Side-chain swaps in a minibinder against adenylyl-sulfate kinase

This site on adenylyl-sulfate kinase from candidate division MSBL1 poses a mixed chemical problem. A binder meets a small nonpolar patch on a helix, a rim of lysines and glutamates, and polar loops whose hydrogen-bonding groups need new partners once water is displaced. All structures and outcomes here are computed predictions, and none has been tested in the laboratory.

Target sequence: MGGKMIIIFCGIPACGKSTVAEKLVRKLNDLGASYKLLVSDKVSNRVYEKIFRFLRNNIEEARYLIVDATFYKKKWRSEVQRIARENDEELFTVYLHCDLEASLRRNEQREKEERVSEKAIRIIQKEIEKPENPDLEFNTAQTGLEKIVKKISKELQLTRS

Starting binder, 80 residues: NNPGIHIDMSPEELEELIDGMEDYIAKHAGTPEAERLKEILDFFMELLKKVKAGQPVNPGEFELILDVLTEYYERVKAAE

The predicted pose of the binder on its target:
């Protein structure tokens, strides 16, 4: 595995993005790899402006930059691609999807402070623009999140640094 | 204010944004675009009312809905 990489997800709320991101970060940490994680739930409004600033400010600071956000609009995914190209970085996009019923069930199983209203999930589902060429795509109702993390790790060729 | 929620705009900026959205909705009443904007705005106003009353609101949900609302408004306004 070569140089630095930006890892982003795309998916509606409660489709498994945060769990996959957290497990991936644990794996990177266990392997001694440098990383920085931004969780969109922890930033104020203008989330995507702040994501782009995070990427530009940290692109030389860690081998892996991971962003846990919905990335539901193509324009935001395209801007990350532009940032990666300008800095000779690779971009890795993971599309996680599931039917609305699976998302609603998973949301009810989340910690109370992490739950979102059903209406928010429905709003994002209606606004989402599906990635055309994700590096990996999974239906999280069909593939378990641990297996997804293993497949991401294999594709990224994560080894002890 | 809820401890986990921080809006990166002044109260005046937020009021101007909401007023603009309401003006768009009135001007384009009956169109699918105005109906959709109103749906998202109504939900955001529910969340904002809870925040102002000191009631618990998931900060991630609040910020997500505000971003969706502003992105949608900017897009439909630009197409006007």
């Amino acid at each position: 595995m070569g140089g630095k990489m930006i890892i982003i997800f795309c998916g509606i709320p409660a489709c498994g993005k945060s769990t996959v991101a957290e497990k991936l970060v644990r794996k990177l940490n266990d392997l001694g790899a440098s990383y920085k994680l931004l969780v969109s739930d922890k930033v104020s409004n203008r989330v995507y402006e702040k994501i782009f600033r995070f990427l530009r400010n940290n692109i030389e600071e860690a081998r892996y930059l991971i962003v846990d956000a919905t990335f539901y609009k193509k324009k935001w995914r395209s801007e990350v691609q532009r940032i990666a190209r300008e800095n000779d970085e690779e971009l890795f996009t993971v599309y996680l999807h599931c039917d609305l019923e699976a998302s609603l069930r998973r949301n009810e199983q989340r910690e109370k402070e992490e739950r979102v209203s059903e209406k928010a999930i429905r709003i994002i589902q209606k606004e989402i623009e599906k990635p055309e060429n994700p590096d990996l795509e999974f239906n999280t109702a069909q593939t378990g999140l641990e297996k997804i993390v293993k497949k991401i790790s294999k594709e990224l060729q994560l080894t002890r640094s | 204010n809820n401890p986990g929620i921080h809006i990166d705009m002044s109260p005046e900026e937020l009021e101007e944004l909401i007023d603009g959205m309401e003006d768009y909705i009135a001007k384009h009443a009956g169109t699918p675009e105005a109906e959709r904007l109103k749906e998202i705005l109504d939900f955001f106003m529910e969340l904002l009312k809870k925040v102002k009353a000191g009631q618990p609101v998931n900060p991630g949900e609040f910020e997500l809905i505000l971003d969706v609302l502003t992105e949608y408004y900017e897009r439909v306004k630009a197409a006007e």

In the starting model, binder F43, L64 and I65 cover the target's nonpolar patch of A120, I123 and I124. Binder D8, E63 and D67 face the target loop around N45, while binder R36, E71 and R75 meet the charged rim. Each mutant is made from and compared with the reference, meaning the best design so far.

The first mutant, D8Y, replaces a binder loop aspartate whose backbone hydrogen-bonds to target N45. Predicted binding is weaker. The tyrosine rests against target S44 and N45 without that bond, and binder E71 loses its salt bridge to target K73. Ring packing seems a poor substitute for the polar contact.

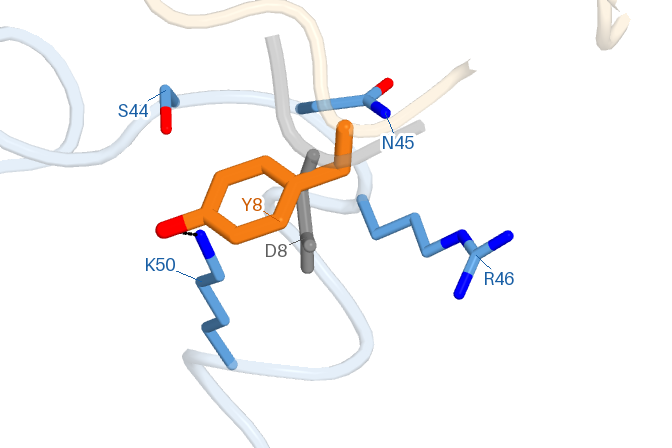
D8Y beside target S44, N45, R46 and K50, with the old side chain in gray, the new one in orange and target residues in blue. Here and below, any dashes link polar atoms that lie close in one sampled model; only those that persist from model to model count as bonds in the text.

E71M changes a glutamate in the binder's third helix that lies against target K73, K75 and W76, pairing with the lysines but sitting near the like charge of E127. The modelled interface deteriorates. Methionine keeps only the packing against K73, so the lost salt bridges probably outweigh any relief from repulsion.

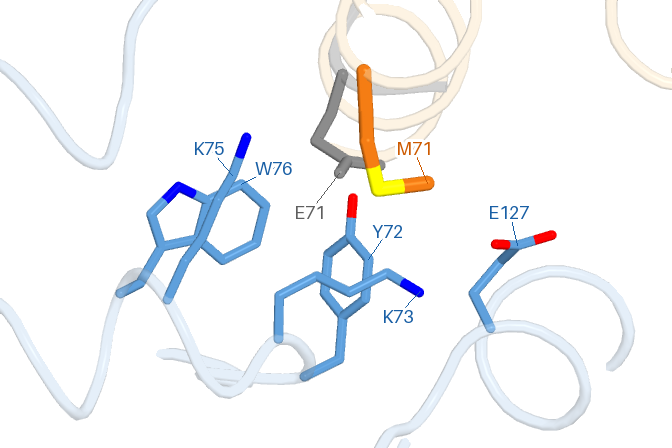
E71M with target Y72, K73, K75, W76 and E127.

P59L swaps a proline early in the third helix that has no lasting contact with the target. This mutant comes out behind in the prediction. Leucine only grazes target D41, and although new contacts form elsewhere, binder R36 lets go of target K126 and the I123 backbone. The rigid proline may help set how the helix sits.

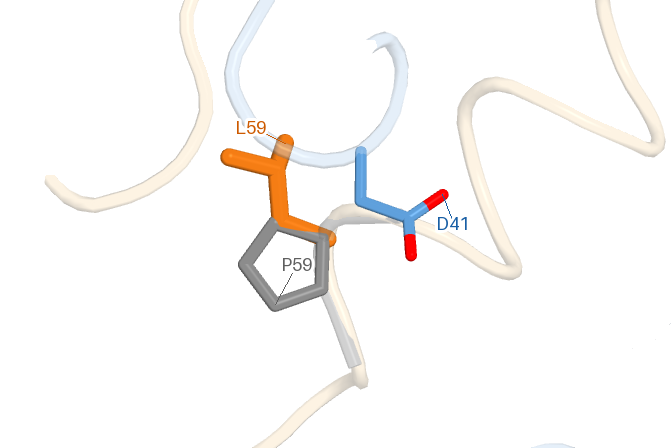
P59L with target D41.

In E61M, the original third-helix glutamate lies against target V116, S117 and A120 and hydrogen-bonds to the side chain and backbone of S117. Predicted binding is about the same, and the reference stays. Methionine keeps the packing without the hydrogen bonds. New contacts, including binder F43 against target S117, may make up the difference.

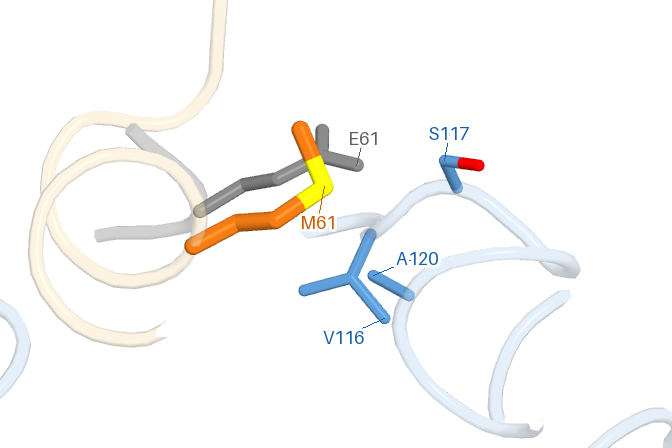
E61M with target V116, S117 and A120.

E39T alters a glutamate in the binder's second helix with no regular partner on the target. The modelled interface deteriorates. Threonine finds no partner either, and elsewhere binder I65 leaves target I123 while one salt bridge gives way to another. Local contacts do not explain the result, though threonine generally suits helices less well than glutamate.

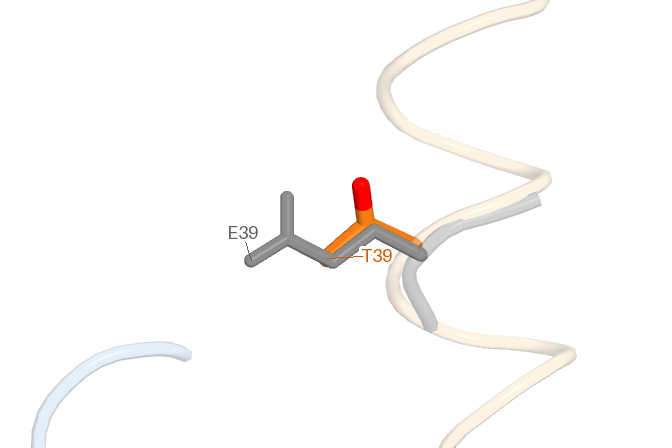
E39T, with no target residue near enough to be drawn.

Y72D replaces the binder's own Y72, a third-helix tyrosine that only brushes target E127. Predicted binding is much weaker. The aspartate makes no consistent contact, and binder R36 loses its hold on target I123 and K126. The ring may support the binder's helices, and a new negative charge in the region of E127 could add to the cost.

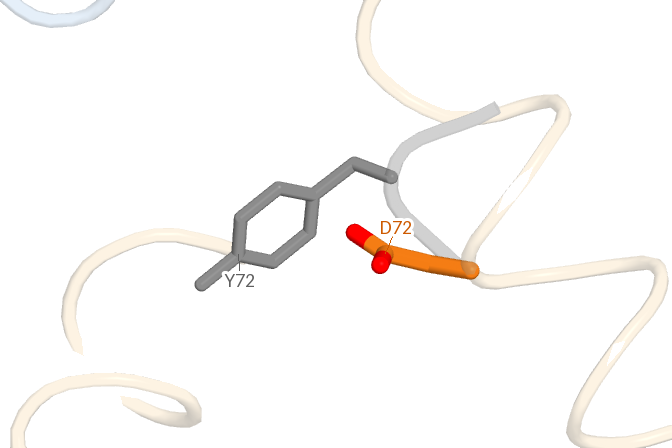
Binder Y72D, with the old binder laid onto the new pose and no target residue near enough to be drawn.

I40F enlarges a second-helix isoleucine that lightly touches target I123. The mutant comes out far behind in the prediction. It cannot be placed reliably on the target, so there are no new contacts to interpret. The ring may simply be too large for the space.

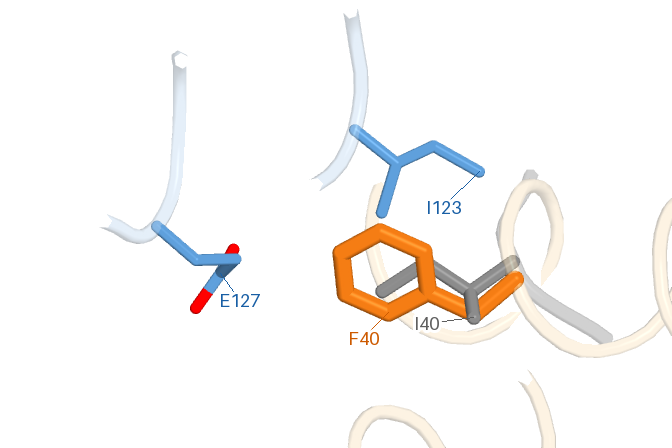
I40F laid onto the earlier design's pose, with target I123 and E127.

H6K changes a binder loop histidine in marginal contact with target S44 and N45. The modelled interface improves, and H6K is carried forward in the new reference. Lysine touches those residues just as lightly. Binder D67 gains packing against target N45, while the contact of binder I65 with target I123 and the salt bridge of binder E71 with target K73 disappear. These shifts do not clearly explain the gain.

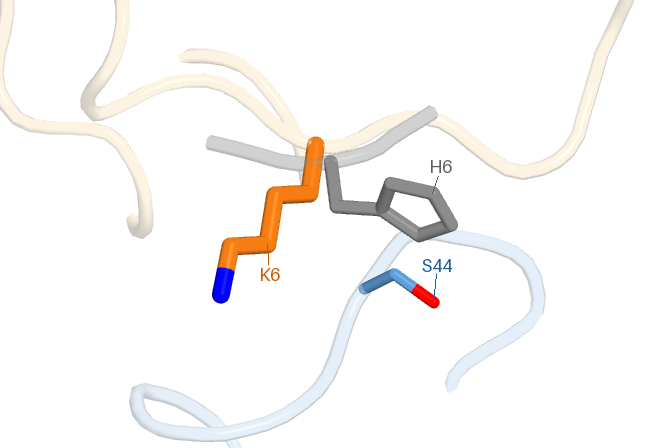
H6K with target S44.

D67H replaces a third-helix aspartate that lies against target N45 and R46 and hydrogen-bonds to the backbone of R46 and V47. Predicted binding is weaker. Histidine instead meets target Y48, Y72 and W76, with a hydrogen bond to that Y72. A small carboxylate is well suited to backbone NH groups, and the aromatic contacts apparently do not repay its loss.

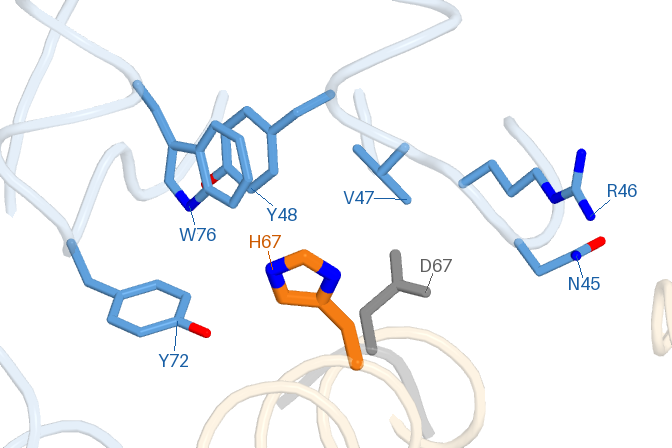
D67H with target N45, R46, V47, Y48, Y72 and W76.

R36F removes a second-helix arginine that forms a salt bridge with target E127, hydrogen-bonds to the I123 backbone and lies along K126 despite their like charges. The modelled interface deteriorates sharply. Phenylalanine merely leans on E127, and the distant binder D8 loses a salt bridge to target K50. The likely cause is that the ring offers neither the charge nor the hydrogen-bond donors of arginine.

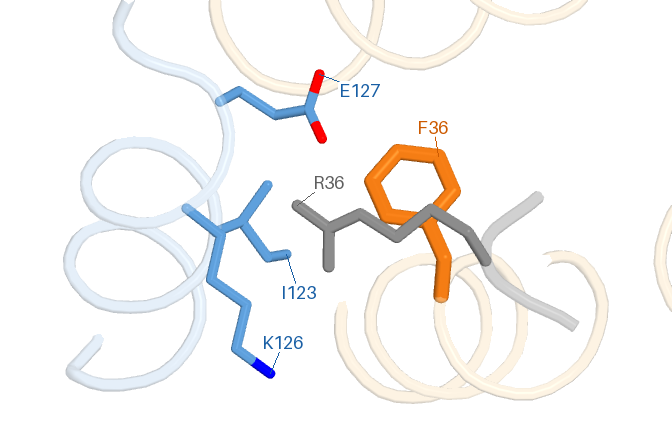
R36F with target I123, K126 and E127.

V68L lengthens a third-helix valine that rests on target Y72. It comes out behind in the prediction. Leucine keeps that contact and also reaches target E127, while binder R36 parts from target I123 and K126. The extra bulk may crowd the arginine's surroundings.

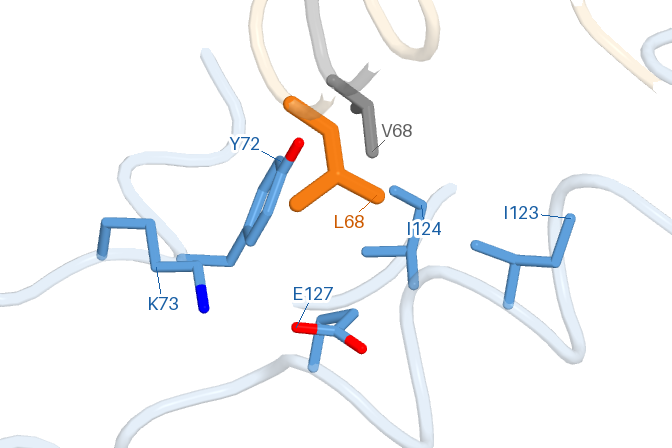
V68L with target Y72, K73, I123, I124 and E127.

E63H swaps a third-helix glutamate that, in the reference, lies only against target S44. Predicted binding is much stronger, and H6K/E63H becomes the reference. Histidine fits against target S44 and N45 and hydrogen-bonds to the V43 backbone. Unlike a charged glutamate, it can donate to a backbone carbonyl, which plausibly explains the gain. Removing negative charge near target D41 may help too.

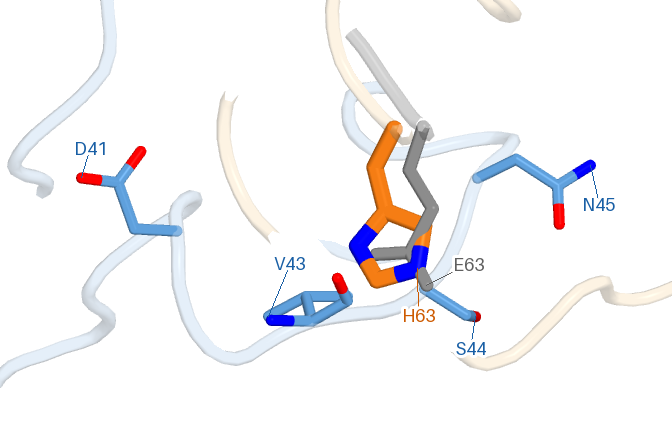
E63H with target D41, V43, S44 and N45.

R36F is now made on this reference, where the arginine still touches target I123, K126 and E127. The mutant falls far behind in the prediction. Phenylalanine again contacts only E127, and binder D8 again loses its backbone hydrogen bond to target N45 and its salt bridge to K50. A better fit at the loop apparently does not make the arginine dispensable.

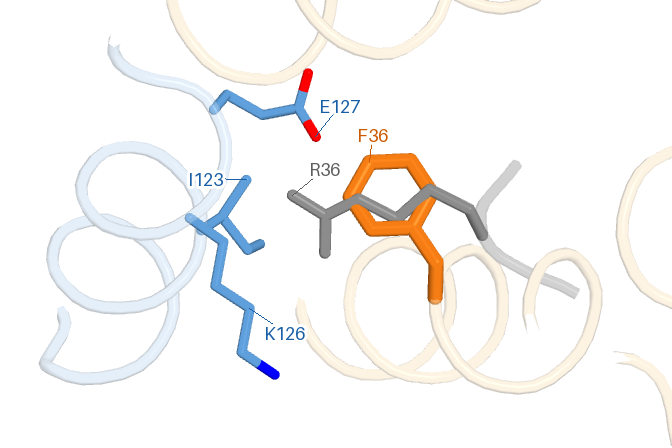
R36F in the H6K/E63H binder, with target I123, K126 and E127.

I65W puts tryptophan in place of a third-helix isoleucine that covers target A120 and I123. The modelled interface deteriorates greatly. Tryptophan touches the same residues, but binder R36 comes away from target I123 and K126, while binder P56 meets target K112 and E113. This suggests that the large ring pushes the binder into a different seating.

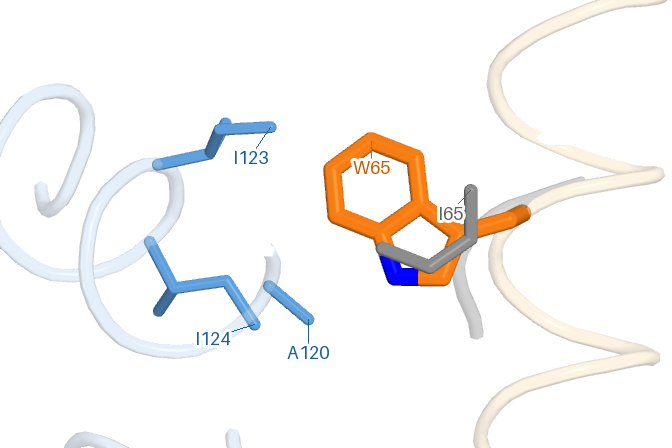
I65W with target A120, I123 and I124.

F43H changes a second-helix phenylalanine that spans target S117, K119, A120 and I123. The prediction is essentially level, and the swap is not kept. Histidine stays against K119 and I123, gives up A120 and hydrogen-bonds to S117, apparently an even trade at the polar edge of the patch.

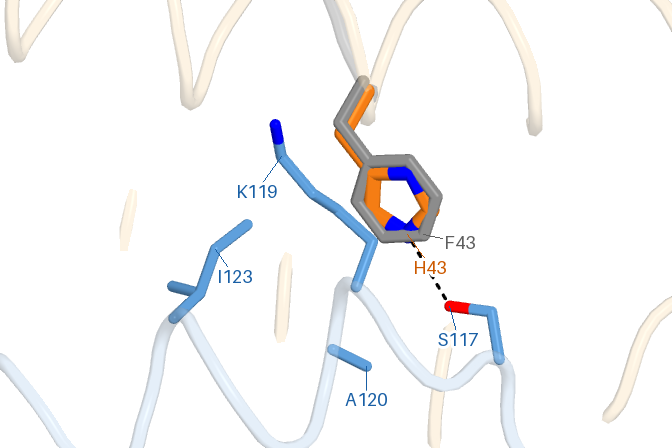
F43H with target S117, K119, A120 and I123.

The best design overall is H6K/E63H, which comes out far ahead of the start in the prediction and has a confidently modelled interface.

Final sequence: NNPGIKIDMSPEELEELIDGMEDYIAKHAGTPEAERLKEILDFFMELLKKVKAGQPVNPGEFHLILDVLTEYYERVKAAE

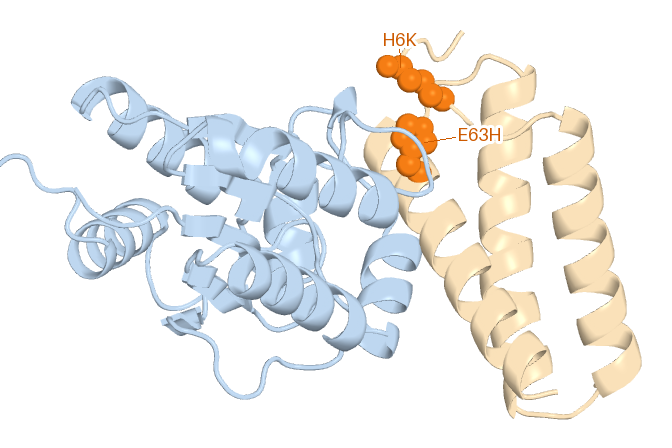
The whole final complex, with the target in pale blue, the binder in pale orange and the side chains changed by H6K/E63H as orange spheres.

The predictions favor a binder that hydrogen-bonds to the target backbone from V43 to V47, using histidine at binder position 63 and aspartate at 67. Binder D8 supports them at target N45 and K50, and lysine is preferred to histidine at position 6 for unclear reasons. On the charged rim, the favored residues are arginine at binder position 36, for target E127 and the I123 backbone, and glutamate at 71, for target K75.

Between these polar anchors, the models favor modestly sized aliphatic side chains: binder I40, I65 and V68, alongside the unvaried L64. Binder positions 43 and 61 allow some latitude, accepting histidine and methionine respectively without predicted gain. The swaps to avoid are those that add bulk at 40, 65 or 68, or remove the charged groups at 8, 36, 67 or 71. Binder E39, P59 and Y72 also deserve caution, since the swap tried at each weakens predicted binding even though they have little or no contact with the target.